# Designing a minibinder for an NADPH-dependent FMN reductase-like protein

The target is an NADPH-dependent FMN reductase-like domain-containing protein from Saccharomycetaceae.

Target sequence: MKEFTIGVIIGSTRSARICPMVTQYVVDTINSQQWQKSFTLSVVDLKVWNLPMFDEPKVPATIKQSEDYEHDISRKWSKEVSTYDAFIFIAPQYNWGYPSCLKNAIDYLFNEWTGKPAMIVTYGSHGGEKCYSQLKQVLEGLNMKVSDQGVLICYPTKKEILNGIPRDFHFDQLPGLDEIVKHAFSRLLSL

Starting binder: MAAHLDSYSSDELVKYYEFFKKAYEKYDKIVKSGNGTEADKIALYHAKIMYKRFKQAVIDDQQ

Structure prediction before any mutation:
């Protein structure tokens, strides 16, 4: 039986990244309750994928089959993305936008994204509002069904307030965040 | 209103505004007392911004 499978994309690759911690928190929060729909969450770590800079000779929109990509890595990435029915994109705000590794992964493909529901989770000192807005615009441009409910996680990044995230810190300690994540996920499932 | 809150009903906006107001007040008191951990300071930062965000969303919704 084919289950509804959701790709949870870790959209950061830098060595000091906290994106995996945010991702784990989101996954655990979703799995902490029963839902009216059966699904599987599968984590897709762009650092592990280590996609080279996009360099396909054909415009991705013209490619209808995974086998038609020139490079083996493009074919593998296309097949991976094709297995998912929906996505959760998790990304920090970098330089007024979303990370280059995520743009690269998105740019590899076109038809594999089209028509699929997407939920966006961003984080940063102001929740990653610029990252959220730009990523939403891109995903809508790919004709994805982008949830009208994002999750923008605020935590201090200034040296004066905090010199990095403490080792004993967990995102479940942020008041009300679990309910916001669950609300956003319910909106994703209704698409 | 911020686009990521468009799916919230008016009742939900008020509910979260009141929740985050209380959370902000709680963590502000803890941190000001000098007994706050680094985790408490992070919780305060989050609660303050969420309070401001939902406060503005309630105002925008009433227009």
């Amino acid at each position: 039986m084919k289950e509804f499978t959701i790709g949870v994309i870790i959209g950061s690759t830098r060595s000091a990244r906290i994106c995996p911690m945010v991702t784990q928190y989101v996954v655990d929060t979703i799995n902490s309750q029963q839902w009216q729909k059966s699904f599987t969450l599968s984590v897709v770590d762009l650092k592990v994928w280590n996609l080279p800079m996009f360099d396909e000779p054909k415009v991705p929109a013209t490619i209808k089959q995974s086998e038609d990509y020139e490079h083996d890595i493009s074919r593998k990435w296309s097949k991976e993305v094709s297995t998912y029915d929906a996505f959760i994109f998790i990304a920090p705000q970098y330089n007024w936008g979303y990370p280059s590794c995520l743009k690269n992964a998105i740019d590899y493909l076109f038809n594999e994204w089209t028509g699929k529901p997407a939920m966006i989770v961003t984080y940063g000192s102001h929740g990653g509002e610029k990252c959220y807005s730009q990523l939403k615009q891109v995903l809508e441009g790919l004709n994805m069904k982008v949830s009208d409910q994002g999750v923008l996680i605020c935590y201090p990044t200034k040296k004066e307030i905090l010199n990095g995230i403490p080792r004993d810190f967990h995102f479940d300690q942020l008041p009300g965040l679990d309910e916001i994540v669950k609300h956003a996920f319910s909106r994703l499932l209704s698409l | 209103m911020a686009a990521h809150l468009d799916s919230y009903s008016s009742d939900e906006l008020v509910k979260y505004y009141e929740f985050f107001k209380k959370a902000y007040e709680k963590y502000d008191k803890i941190v000001k007392s000098g007994n706050g951990t680094e985790a408490d300071k992070i919780a305060l930062y989050h609660a303050k911004i969420m309070y401001k965000r939902f406060k503005q969303a309630v105002i925008d919704d009433q227009q």

Every structure and outcome here is computed, and none has been measured in the laboratory.

## Round 1

The starting binder is the first parent. Its F19 rests on target P175 and G176, A23 on P175 and I49 on C154, while L5 has no steady partner. What do L5→K, F19→L, A23→V and I49→T do?

Prediction: Binding is greatly impaired, and the parent stays. V23 and T49 keep their partners, but L19 only grazes G176, and binder H46 loses hold of P175. Weaker coverage of that proline may be responsible.

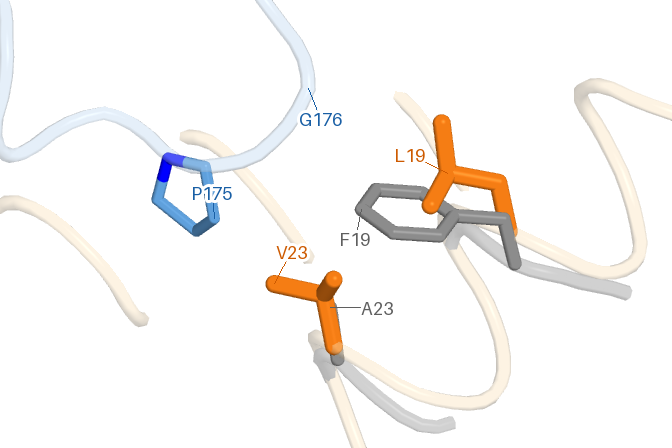
F19→L and A23→V near target P175 and G176, with old side chains gray, new ones orange and target residues blue. Throughout, dashed lines are the polar contacts of just the one model drawn; the text counts only contacts that most of the models share.

## Round 2

Binder D6 brushes target D148, and M50 lightly touches L152 and I180. How do D6→R and M50→Q fare?

Prediction: The pair impairs binding and is dropped. R6 finds no steady partner. Q50 hydrogen-bonds to the target's L152 backbone, while binder R53 loses its own bond there. This exchange does not clearly explain the decline.

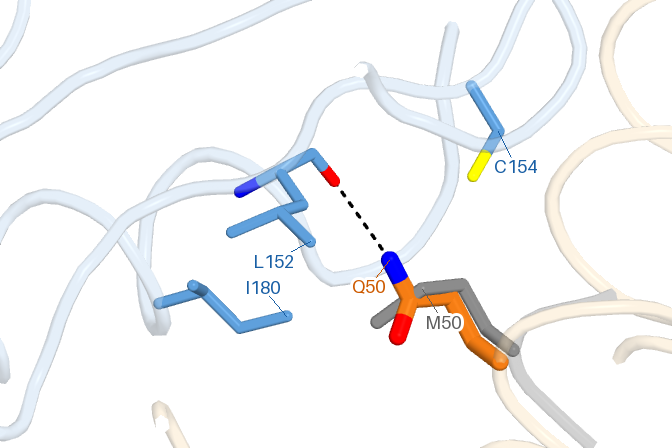
M50→Q beside target L152, C154 and I180.

## Round 3

Binder A3 grazes target D148, H4 lies against Y132, G150 and L152, and F20 covers G176 and I180. Binder R53 bonds to the target's H126 and L152 backbones and forms a salt bridge with E129. What follows from A3→Y, H4→I, F20→R and R53→W?

Prediction: Binding suffers severely, with no reliable placement of the binder, so the parent remains. Putting charge against I180 and removing arginine's polar bonds are both plausible causes.

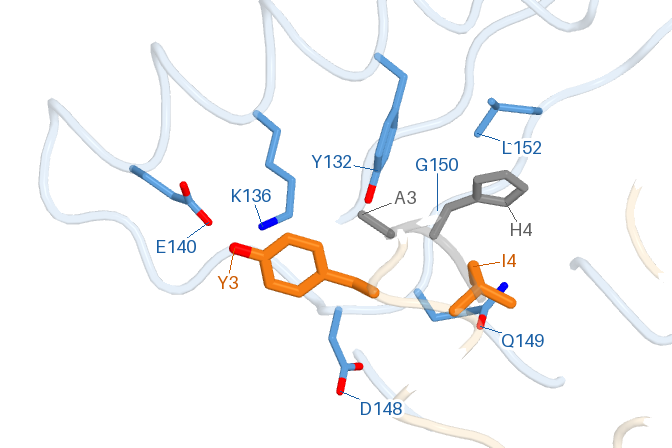
H4→I and A3→Y, laid onto the parent's pose, near target Y132, D148, G150 and L152.

## Round 4

Binder H46, on the second helix, nestles against target L174, P175 and L177 and hydrogen-bonds to the P175 backbone. What does H46→V do alone?

Prediction: This mutation greatly impairs binding and is discarded. No dependable complex emerges. Valine is shorter and its side chain cannot hydrogen-bond, so it probably neither fills nor anchors this site.

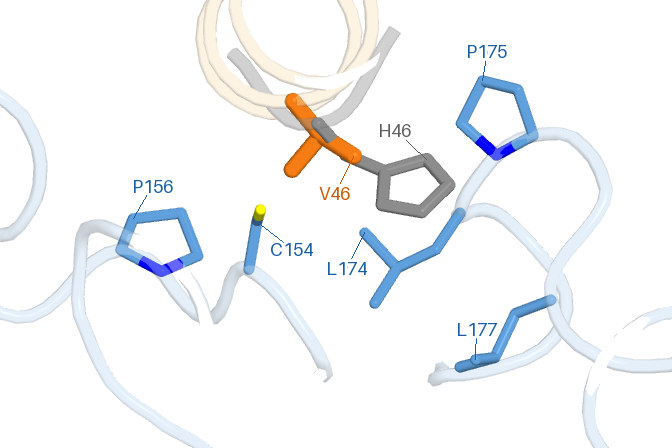
H46→V beside target L174, P175 and L177.

## Round 5

Binder Y8 touches target Q149 and H183. Binder Y45 bonds to the target's S125 backbone and lies along C154, Y155, P156 and I161, while R53 makes the polar links of round 3. What is the effect of Y8→S, Y45→F and R53→Q?

Prediction: Binding is heavily impaired, leaving the parent in place. F45 keeps most of the packing but lacks the hydroxyl that bonds to S125. S8 and Q53 hardly reach the target. The loss of polar anchors likely contributes.

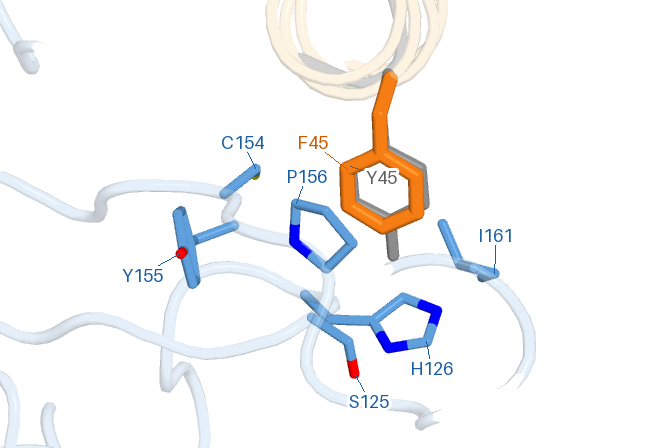
Y45→F among target S125, C154, Y155 and P156.

## Round 6

Binder S7 contacts target D148 and bonds to Q149, and A43 skims Q173, L174 and P175. Binder Y8 and Y45 sit as in round 5. How does the design respond to S7→P, Y8→E, A43→P and Y45→V?

Prediction: The set sharply impairs binding and is not kept. The binder's position becomes uncertain. Proline may disrupt the second helix, and valine cannot match tyrosine's reach.

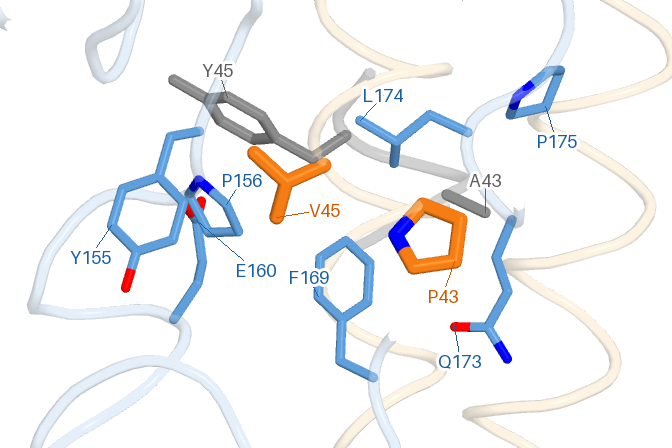
Y45→V and A43→P near target Y155, P156, Q173 and P175.

## Round 7

Binder F20, on the first helix, lies over target G176 and I180. What happens with F20→E?

Prediction: Binding is greatly impaired, no credible pose forms, and the parent stands. Burying a charge against this nonpolar patch is probably costly, which would also fit R20 in round 3.

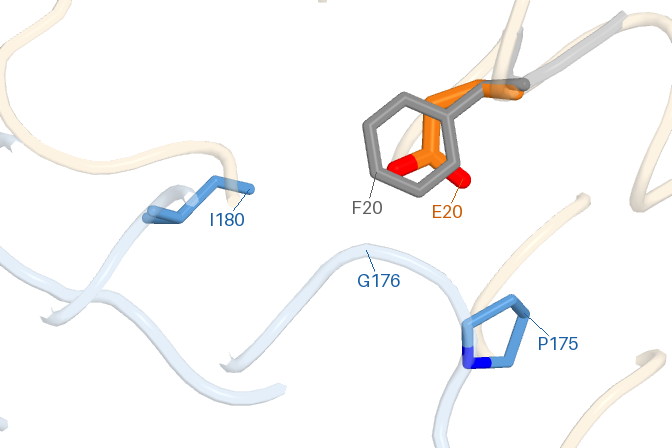
F20→E, laid onto the parent's pose, near target P175, G176 and I180.

## Round 8

Binder H4 meets target Y132, G150 and L152, A43 skims Q173 through P175, and I49 touches C154. What comes of H4→Y, A43→K and I49→N?

Prediction: Together they improve binding, and this design becomes the parent. Y4 stays against Y132 and L152 and adds a hydrogen bond to E129. K43 lies against Q173, and N49 retains C154. The longer reach at positions 4 and 43 may help, though neither is tested alone.

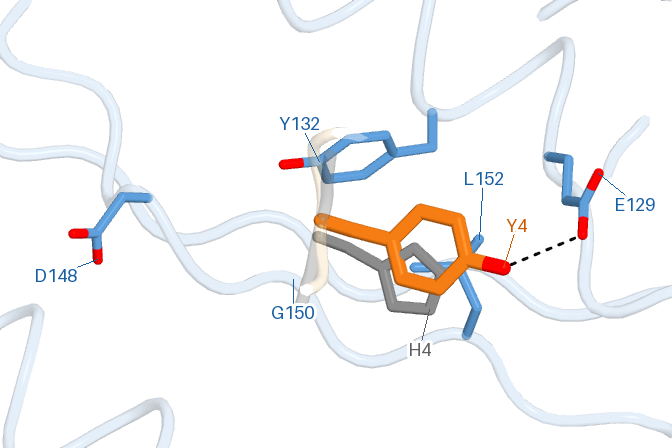
H4→Y among target E129, Y132 and L152.

## Round 9

Binder S7 touches target D148 and bonds to Q149, K43 rests on Q173, and H46 holds L174 and P175. What do S7→G, K43→G and H46→D bring?

Prediction: They impair binding severely and are set aside. G7 still bonds to Q149 through its backbone, but G43 scarcely meets the target and D46 keeps only L174. As with valine, a short residue at 46 seems unable to replace histidine.

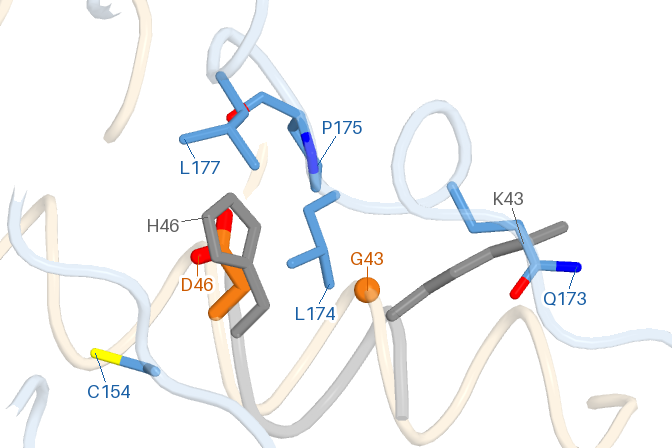
H46→D and K43→G near target Q173, L174 and P175.

## Round 10

Binder Y16, on the first helix, leans on target I180. Does Y16→F, which removes only a hydroxyl, matter?

Prediction: It improves binding and is carried forward. F16 contacts both E179 and I180, and binder Y4 gains a backbone-to-backbone hydrogen bond with target G150. A fully nonpolar ring may settle more easily against this target helix.

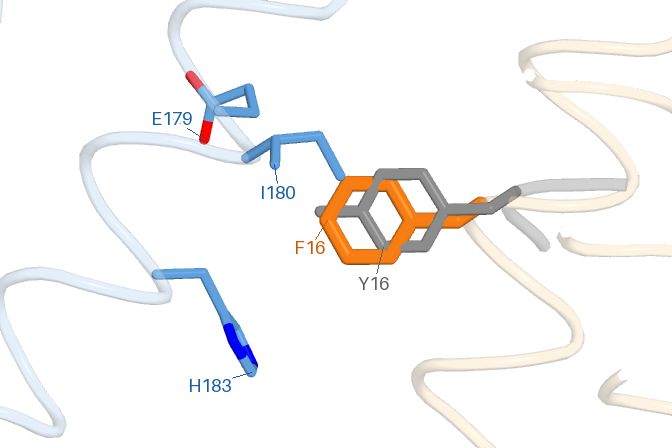
Y16→F beside target E179, I180 and H183.

## Round 11

Binder E12 hydrogen-bonds to target H183, while Y45 bonds to the S125 backbone and contacts C154 through P156 and E160. Where do E12→A and Y45→G lead?

Prediction: Binding is strongly impaired, so the parent is unchanged. A12 only brushes H183, and G45 makes no lasting contact. Removing both side-chain anchors probably outweighs small gains elsewhere.

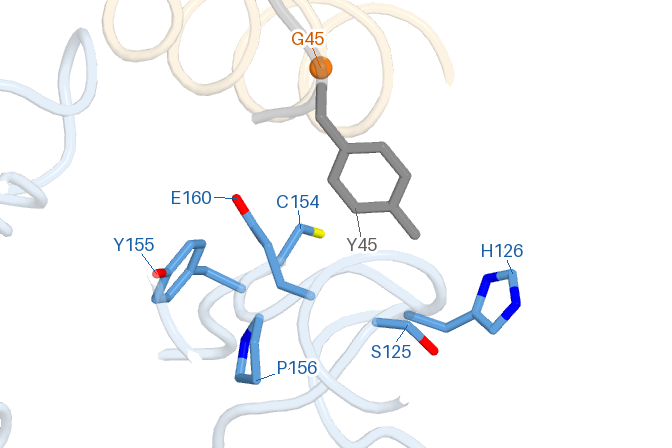
Y45→G near target S125, C154, Y155 and P156.

## Round 12

Binder E38 grazes the target loop around P166, and I42 sits among P156, I161, I165, P166 and F169. Binder H46 holds L174, P175 and L177. What about E38→D, I42→Q and H46→Y?

Prediction: The trio impairs binding and is left behind. D38 now rests on P166, but Q42 loses I161 and puts a polar amide in a hydrophobic pocket. Y46 preserves the packing without the P175 backbone bond. Either of these last two changes could explain the decline.

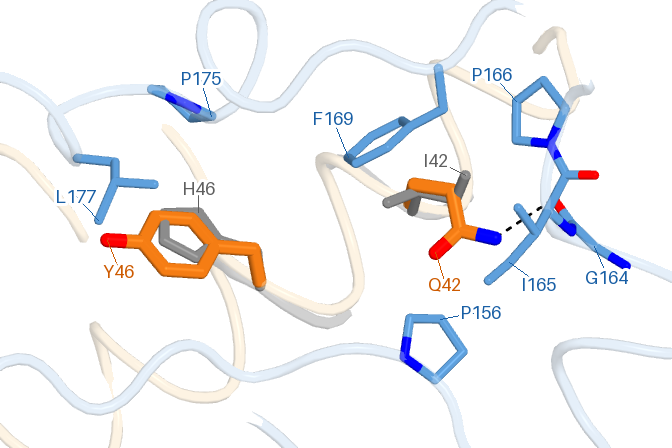
I42→Q and H46→Y among target P156, P166, F169, P175 and L177.

## Round 13

Binder A39 just reaches target P166 and Q173, and M50 lies against I180. What results from A39→I and M50→Q?

Prediction: Binding improves, giving a new parent. I39 spreads across P166, D168, F169 and Q173. Q50 keeps I180 and bonds to the L152 backbone, while binder R53 regains its links to H126 and E129. Since Q50 also appears in the losing pair of round 2, the larger side chain at 39 is a plausible, unproven source of the gain.

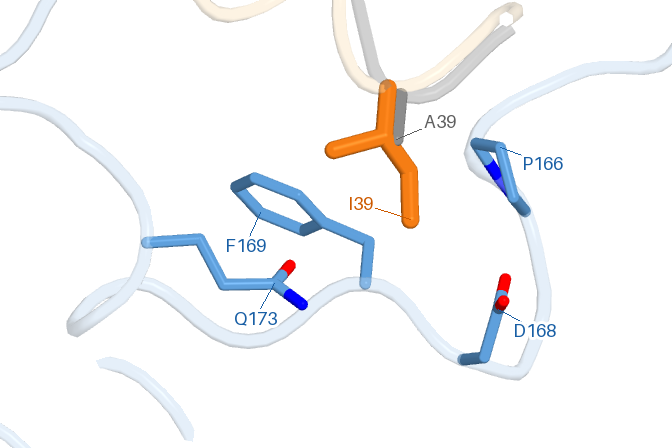
A39→I against target P166, D168, F169 and Q173.

## Round 14

Binder L5 brushes target D148, S7 bonds to D148 and Q149, and S9 has no steady partner. Binder Y45 bonds to S125 and lies along C154 through P156. How do L5→M, S7→G, S9→T and Y45→H compare?

Prediction: Binding is essentially unchanged, and the parent is retained. M5 and T9 add no contacts. G7 bonds to D148 and Q149 through its backbone, and H45 bonds to the S125 and Y155 backbones. Histidine apparently can serve as tyrosine does, offering both a ring and a hydrogen-bonding group.

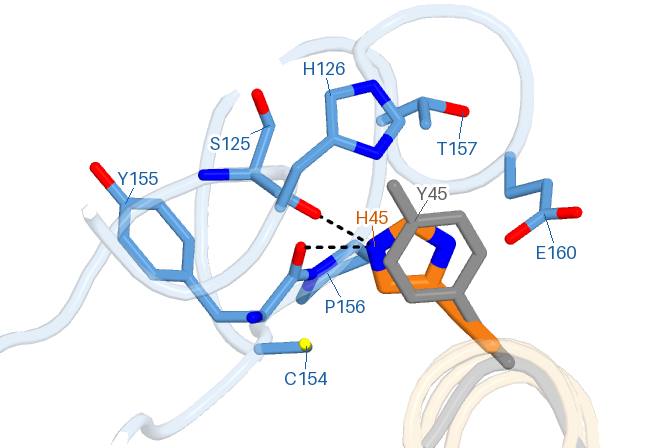
Y45→H near target S125, C154, Y155 and P156.

## Round 15

Binder D6 grazes target D148, A47 has no steady contact, and S7 and Y45 sit as before. What do D6→R, S7→G, Y45→H and A47→T achieve?

Prediction: They improve binding and are all kept. G7 repeats its backbone bonds, H45 holds S125, and R6 only brushes D148. T47 newly touches P175, and binder F54 returns to I180. Because G7 and H45 bring no net gain in round 14, T47 or R6 may make the difference, with the contacts pointing to T47.

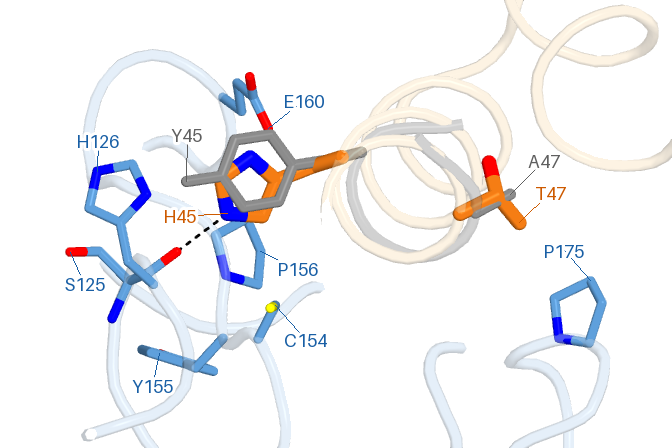
Y45→H and A47→T near target S125, C154, P156 and P175.

## What the target wants

The best design combines the mutations of rounds 8, 10, 13 and 15. It is predicted to bind far better than the start, with a confidently modelled interface.

Final binder: MAAYLRGYSSDELVKFYEFFKKAYEKYDKIVKSGNGTEIDKIKLHHTKNQYKRFKQAVIDDQQ

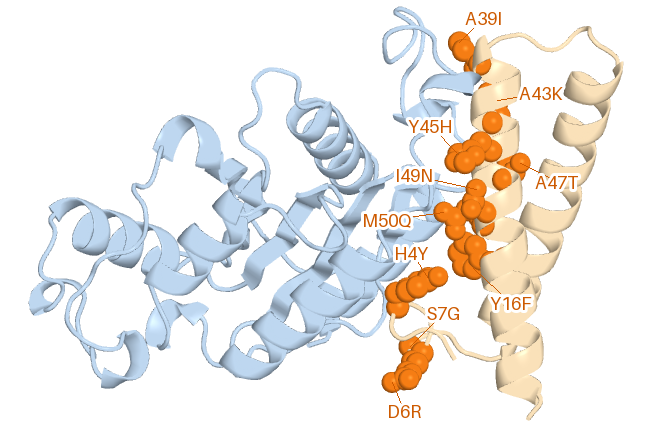
The final complex, with the target pale blue, the binder pale orange and side chains that differ from the start as orange spheres.

The predictions favor nonpolar coverage of the target's P175, G176 and I180, supplied by binder F16, F19, F20, Y27 and F54, with T47 alongside. They also favor binder I42 in the pocket formed by target P156, I161, P166 and F169, flanked by I39 and K43 against Q173.

The favored polar side chains mostly grip the target's backbone: binder H46 at P175, tyrosine or histidine at 45 at S125, Q50 at L152 and R53 at H126. Near the binder's N-terminus, Y4 lies against target Y132, the backbones of Y4 and G7 bond along D148 through G150, and Y8 and E12 meet H183.

The clearest things to avoid, each predicted to impair binding on its own, are glutamate at binder position 20 and valine at 46. Combined mutations also argue, less directly, against arginine at 20, losing the ring or hydrogen bond at 45 or 46, a polar residue at 42, proline within the second helix, and replacing R53.